# Mutating a nanobody against YaaA

The target is the bacterial peroxide stress protein YaaA.

Target sequence: MKKLLILSCGRRKRPNKGIIRAIDRYDGGWHRVVRKRVFSDDRIDDVDVVILSGRYGLISADYLIPYYEEQEPHRRLREKREEIHRSLRKLIETENYGEIYLLMGSEFKGVVDGAIPKSVDVVFCNGGYGEKMSHFIEWLHR

Starting nanobody, numbered sequentially along its chain: QVQLVESGGGLVQAGGSLRLSCAASGSLSDFDQMGWYRQAPGKQRELVAAIKDKVRRFYADSVKGRFTLSRDNAKNTVYLQMNSLKPEDTAVYYCNVQWILAYWGQGTQVTVSS

Backbone model:
Amino acid sequence: MKKLLILSCGRRKRPNKGIIRAIDRYDGGWHRVVRKRVFSDDRIDDVDVVILSGRYGLISADYLIPYYEEQEPHRRLREKREEIHRSLRKLIETENYGEIYLLMGSEFKGVVDGAIPKSVDVVFCNGGYGEKMSHFIEWLHR
Amino acid sequence: QVQLVESGGGLVQAGGSLRLSCAASGSLSDFDQMGWYRQAPGKQRELVAAIKDKVRRFYADSVKGRFTLSRDNAKNTVYLQMNSLKPEDTAVYYCNVQWILAYWGQGTQVTVSS
Repeated sequence: MKKLLILSCGRRKRPNKGIIRAIDRYDGGWHRVVRKRVFSDDRIDDVDVVILSGRYGLISADYLIPYYEEQEPHRRLREKREEIHRSLRKLIETENYGEIYLLMGSEFKGVVDGAIPKSVDVVFCNGGYGEKMSHFIEWLHR
Repeated sequence: QVQLVESGGGLVQAGGSLRLSCAASGSLSDFDQMGWYRQAPGKQRELVAAIKDKVRRFYADSVKGRFTLSRDNAKNTVYLQMNSLKPEDTAVYYCNVQWILAYWGQGTQVTVSS
């Protein structure tokens, strides 16, 4: 059974020209961790990675996006909540996930509330950065 | 689940041409992004060419004017026509399609000799 990792977007972005993967474009702390621990580690092959984007909705980490500026990404995500719910439900219906990990601040968690069936384990660490990091790394390797 | 099968790789002299094909097990109309990446030994995988939003084509600067990305929706196949090949184009080439999730082929080797 596959695992799903959901990240939020953020304001900080790499300035690379043209289009690059969303996971490479967004440059928050968790994006850097996921690049290192998931995309740069060939042993991790059972995790799908998606990003909540205020501009683009629910997108794959591999979805190609240009540089853009957004001052209020959390507000944009709340405005897209129903669209994100439809996309997330369709994704879960199409794929067979046993667990979904929410790697995001608690302020973003509300965007997906109510979209995930109770039959799927939702994993979220409600703690500081270090505790979230340890919890995520442990989950990634289970 | 979408499966992708690349073909058309091989050994070619510098200045030559190859055409890569990527057959998808599902309809290409379901995806809003598709294209080709490549990875040379010891290097990171890099974008070569992509179609976004079904119509906009993007090419890496190193391949502009030499490579042409196309698709045939009836055959559910994405193509990369590679002309004027250089030794620097030597890599494993990977097909990619996506909507929410990205799907990848196993890759096809292209080797360009001097």

All structures and binding outcomes described here are computed predictions, not measurements.

1. The first mutant combines D32F, D53P, F58D and Y103D, and the calculation disfavors it relative to the starting design. In the starting nanobody, D32 in CDR1 and D53 in CDR2 graze target Y63, F58 in CDR2 rests against target I19, and Y103 in CDR3 hydrogen-bonds to target E95. The mutant cannot be placed reliably on the target. Putting carboxylates beside nonpolar I19 and acidic E95 is plausibly costly, but the effects of the four mutations cannot be separated. The starting design is kept.

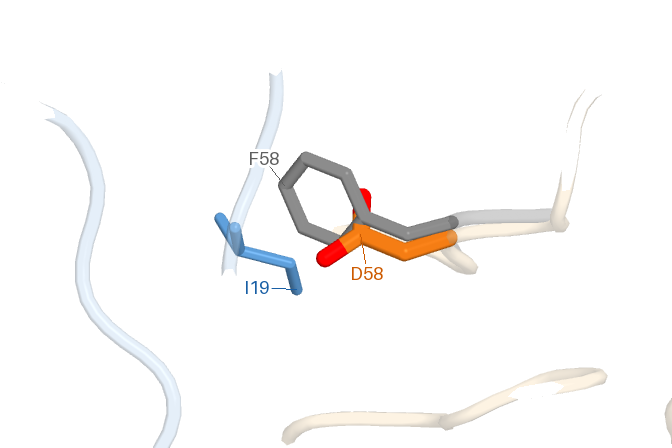
F58D is laid onto the earlier design's pose near target I19, with the old side chain gray, the new one orange and the target blue. Only one of the repeated predictions is pictured each time, with dashes for its possible hydrogen bonds; only those that persist from model to model count as bonds in the text.

2. L101D, alone in CDR3, is disfavored by the calculation. The leucine lies against target D48 on a strand and target L91 and E95 on a helix, whereas the aspartate mutant has no dependable pose. The likely reason is that aspartate gives up nonpolar contact with L91 while bringing a negative charge between two acidic residues. Leucine stays.

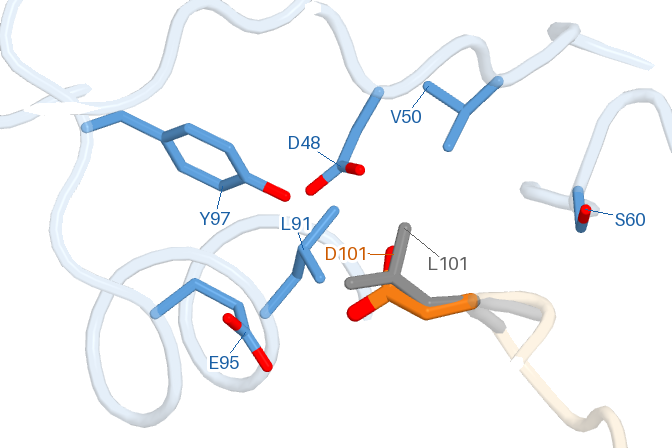
L101D is laid onto the earlier design's pose among target D48, L91 and E95.

3. With Q33Y, F58V, L101H and Y103H together, the nanobody is disfavored. Its original Q33, in CDR1, contacts target Y63 and L64 and hydrogen-bonds to the L64 backbone, an arrangement tyrosine may be unable to copy. The histidines replace the leucine next to target L91 and the tyrosine bonded to target E95. Without a trustworthy model of the new complex, the cause remains uncertain, and none of the mutations is kept.

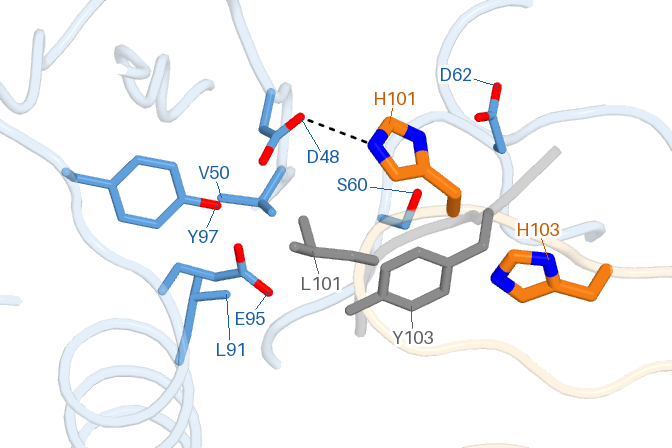
L101H and Y103H are shown with target D48, D62, L91 and E95.

4. W99F in CDR3 is neither favored nor disfavored. Tryptophan leans on target K90, while the smaller phenylalanine only brushes target K90 and Y63. Elsewhere, nanobody D32 gains packing and a hydrogen bond with target Y63, and nanobody K52 loses its packing against target L64. These changes may offset one another. The starting sequence remains the best design so far.

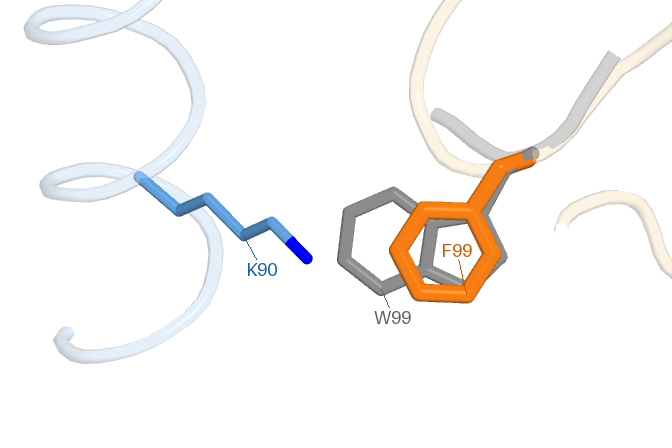
W99F is shown beside target K90.

5. Y103R is favored by the calculation. The tyrosine's hydrogen bond to target E95 becomes a salt bridge, and nanobody I100 gains a further backbone hydrogen bond to target S60. Arginine carries a positive charge on a long, flexible side chain, which probably suits this acidic part of the target better than a neutral hydroxyl does. This mutant becomes the best design so far.

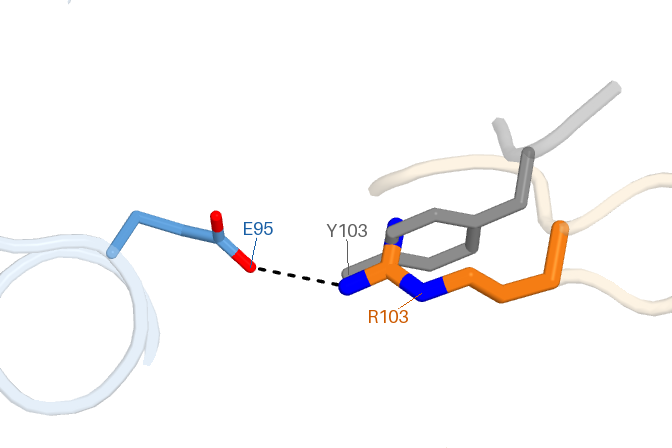
Y103R is shown beside target E95.

6. D32N leaves the predicted binding about the same. Aspartate and asparagine are nearly alike in shape, and both sit against target Y63, which suggests that this contact does not depend on a negative charge. The mutation is not carried forward.

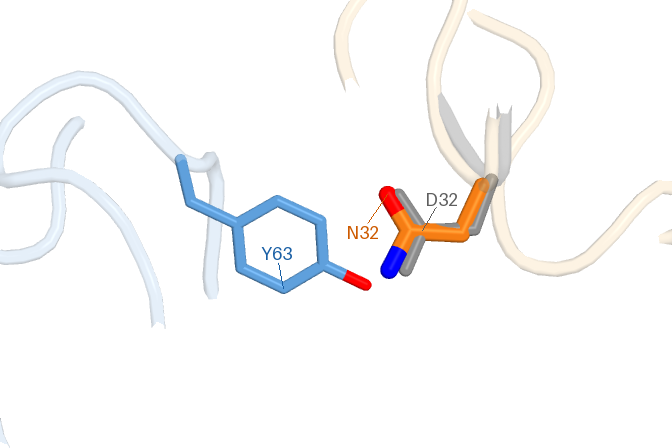
D32N is shown next to target Y63.

7. The combination of A50W, W99D, I100F and L101N is strongly disfavored. In the best design so far, A50 in CDR2 lightly touches target I19 and L64, and W99 contacts target S87 and K90. Nanobody I100 nestles against target L58, S87 and L91 while pairing its backbone with that of target S60. The mutant has no reliable placement. Larger rings at 50 and 100 could crowd the interface, and polar groups at 99 and 101 remove nonpolar surface, but no single cause is isolated. All four mutations are dropped.

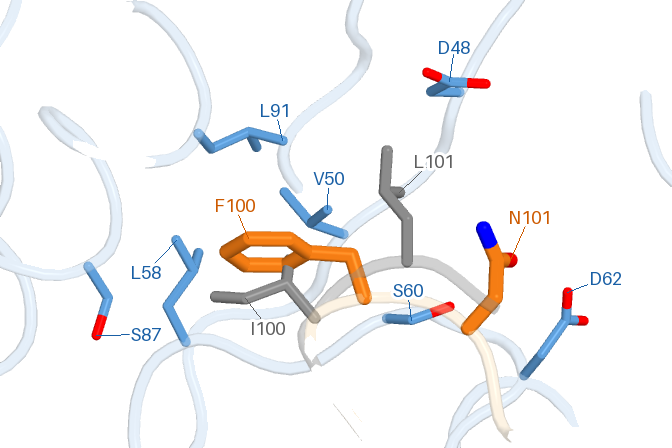
I100F and L101N are shown with target D48, L58, S60, S87 and L91.

8. R56E and L101I come next, and the calculation favors the pair. Nanobody position 56, in CDR2, makes no lasting contact with the target as either residue. I101 meets target D48, L91 and E95 just as leucine did, and the extra hydrogen bond from nanobody I100 to target S60 disappears. The contacts therefore do not explain the gain, which could reflect the shape of isoleucine, the change in overall charge, or both. Both mutations join Y103R in the best design so far.

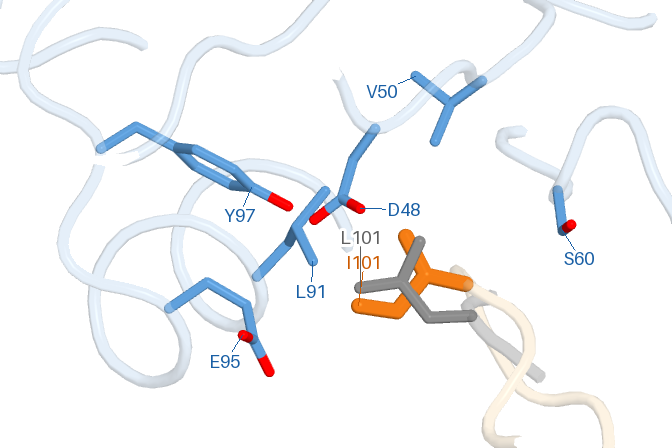
L101I is shown among target D48, V50, L91 and E95.

9. Q98V in CDR3 is strongly favored by the calculation. Glutamine lies against target loop residues D62 and Y63 and hydrogen-bonds to the D62 backbone. Valine retains only the Y63 contact, but its neighbors adjust: nanobody Q33 now bonds to the D62 backbone, and nanobody K52 settles against target Y63 and L64, although nanobody D32 draws back from Y63. A compact nonpolar residue may let the surrounding side chains fit this loop more closely, with Q33 replacing the lost bond. V98 is carried forward.

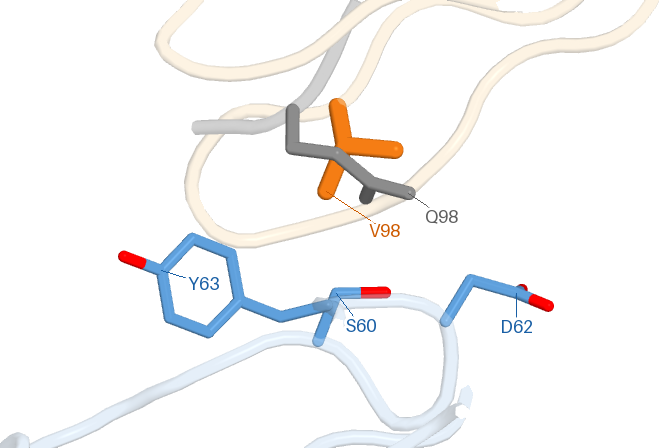
Q98V is shown with target S60, D62 and Y63.

10. F31Y in CDR1 makes no appreciable difference to the calculation. Neither ring has a persistent contact with the target, so the added hydroxyl presumably finds no partner there. The best design so far keeps F31.

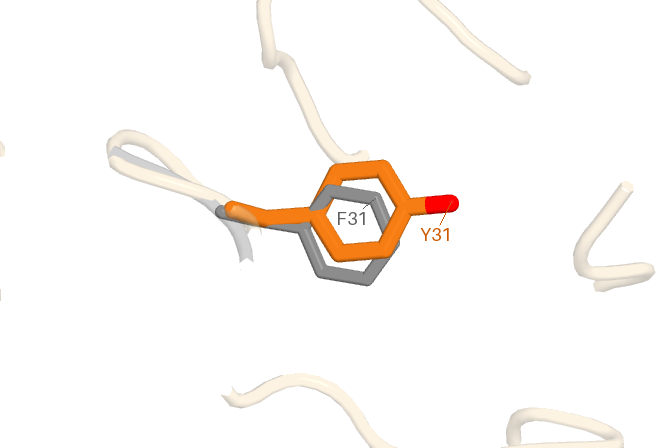
F31Y is shown with no target residue near enough to be drawn.

11. A mutant carrying D53V, F58V, W99S and A102R is strongly disfavored. V53 loses the hydrogen bond that aspartate makes to target Y63. S99 only skims target S60 and Y63, whereas tryptophan covers target K90, L91 and T94. V58 still contacts target I19, and R102 in CDR3 adds a salt bridge to target D62 and a hydrogen bond to the backbone of target I44. Meanwhile, nanobody R103 loses a salt bridge to target D48, and framework L47 parts from target L64. The losses appear to outweigh the gains, so a new salt bridge is no guarantee of improvement. The set is discarded.

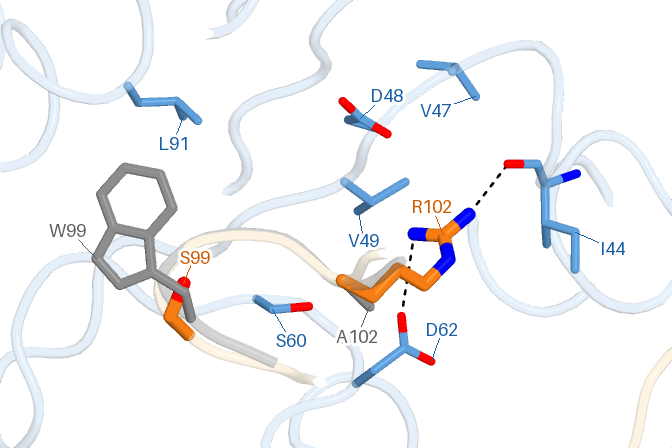
A102R and W99S are shown with target I44, D48, S60, D62 and L91.

12. V98F, I101N, A102Y and R103N all alter CDR3, and the calculation disfavors them by a wide margin. The nanobody shifts on the target. F98 scarcely reaches target Y63, N101 hydrogen-bonds to target S60, and Y102 takes over the contact with target L91 and E95 that I101 made. N103 has a backbone hydrogen bond with E95 in place of arginine's salt bridges to target D48 and E95. Losing both the aliphatic residue at 101 and the charge at 103 may unseat the loop, though neither is tested alone. The best design so far is unchanged.

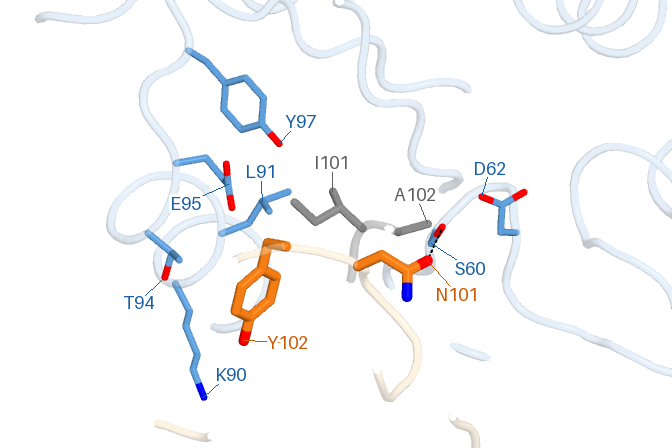
I101N and A102Y are shown with target S60, D62, L91, T94 and E95.

13. D32N, now in a nanobody containing V98, is again neither favored nor disfavored. Asparagine rests more fully against target Y63 than aspartate does here, but the closer contact brings no clear predicted benefit. D32 is retained.

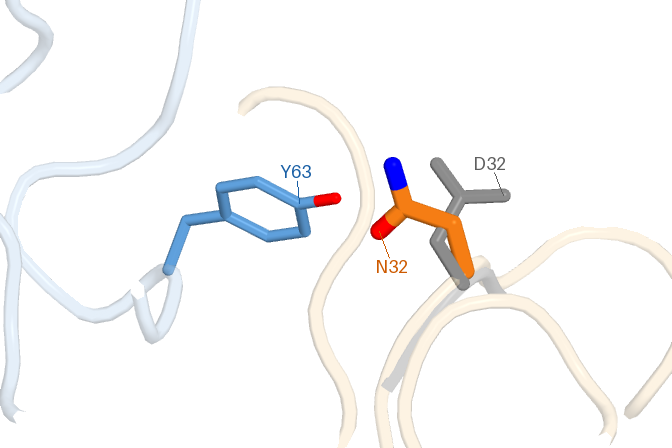
D32N is shown beside target Y63.

14. Pairing D32N with I100T gives a mutant about level with the best design so far. N32 again meets target Y63. T100 preserves the contact with target L58 and the backbone pairing with target S60, but gives up target S87 and L91. Nanobody W99 also loses its packing against target K90, L91 and T94, while V98 gains contact with target D62. The lost packing thus seems dispensable or compensated. The pair is not adopted.

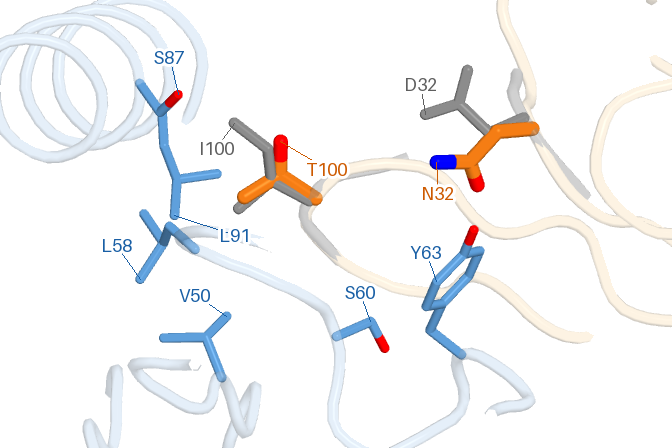
I100T and D32N are shown with target L58, S60, Y63, S87 and L91.

15. I100W is disfavored by the calculation. Tryptophan spreads over target L58, I59, S87, K90 and L91 and hydrogen-bonds to the L58 backbone. However, the backbone-to-backbone pairing with target S60 gives way to a different hydrogen bond with that residue. Its nanobody neighbors also lose contacts: V98 with target Y63, W99 with L91 and I101 with E95. The bulky ring probably gains its own contacts at the expense of the rest of CDR3. Isoleucine is kept.

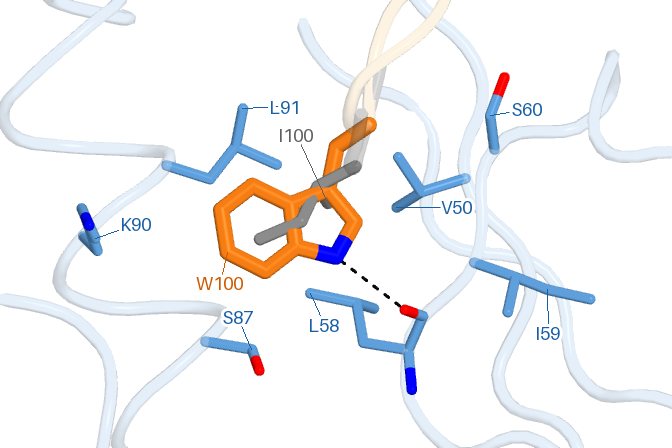
I100W is shown among target L58, I59, S60, S87, K90 and L91.

16. D32N, F58V, I100T and A102S are together favored by the calculation. N32 and T100 behave as in mutant 14, and W99 loses the same packing. V58 maintains the contact with target I19, while S102 stays against target D62 and adds a hydrogen bond that alanine's side chain cannot make. Framework Y37 gains contact with target R21, and nanobody V98 with D62. Because D32N and I100T were neutral as a pair, the gain appears to need F58V, A102S or both. The serine hydrogen bond is a plausible contributor, but it is not isolated. All four mutations are kept.

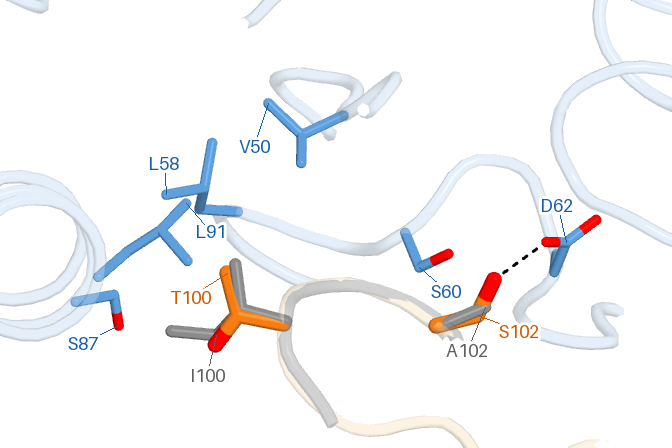
I100T and A102S are shown with target L58, S60, D62, S87 and L91.

Mutant 16 is the best design overall, and the calculation strongly favors it over the starting nanobody. It carries D32N, R56E, F58V, Q98V, I100T, L101I, A102S and Y103R, and its interface is predicted with confidence.

Final sequence: QVQLVESGGGLVQAGGSLRLSCAASGSLSDFNQMGWYRQAPGKQRELVAAIKDKVERVYADSVKGRFTLSRDNAKNTVYLQMNSLKPEDTAVYYCNVVWTISRWGQGTQVTVSS

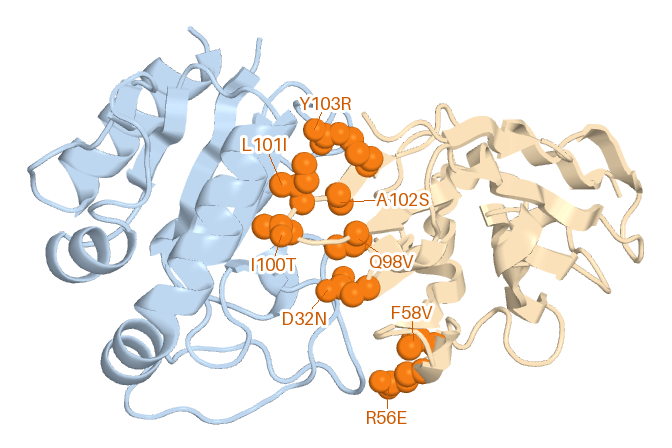
The final complex is shown with the target pale blue, the nanobody pale orange and the side chains that differ from the start as orange spheres.

Against YaaA, the predictions favor an interface built around nanobody CDR3. They prefer compact valine at 98, against target D62 and Y63. At 100, either isoleucine or threonine touches target L58 and allows backbone pairing with target S60. Position 101 suits an aliphatic side chain beside target L91, and 103 suits arginine, which pairs with target D48 and E95. A small residue fits at 102, where serine can hydrogen-bond to target D62.

Outside CDR3, the favored design holds the target loop from D62 to L64 with nanobody Q33, L47, K52 and D53, combining hydrogen bonds with nonpolar contact. It also keeps a nonpolar residue at 58 against target I19. Conservative changes at nanobody positions 31, 32 and 99 matter little on their own.

The clearest things to avoid are a negative charge at 101 and a residue as large as tryptophan at 100, each disfavored as a single mutation. Mutants with a small polar residue at 99, or with histidine or asparagine at 101, are also disfavored, though these appear only in combinations. Added contacts at one position are best judged by what happens to the contacts around it.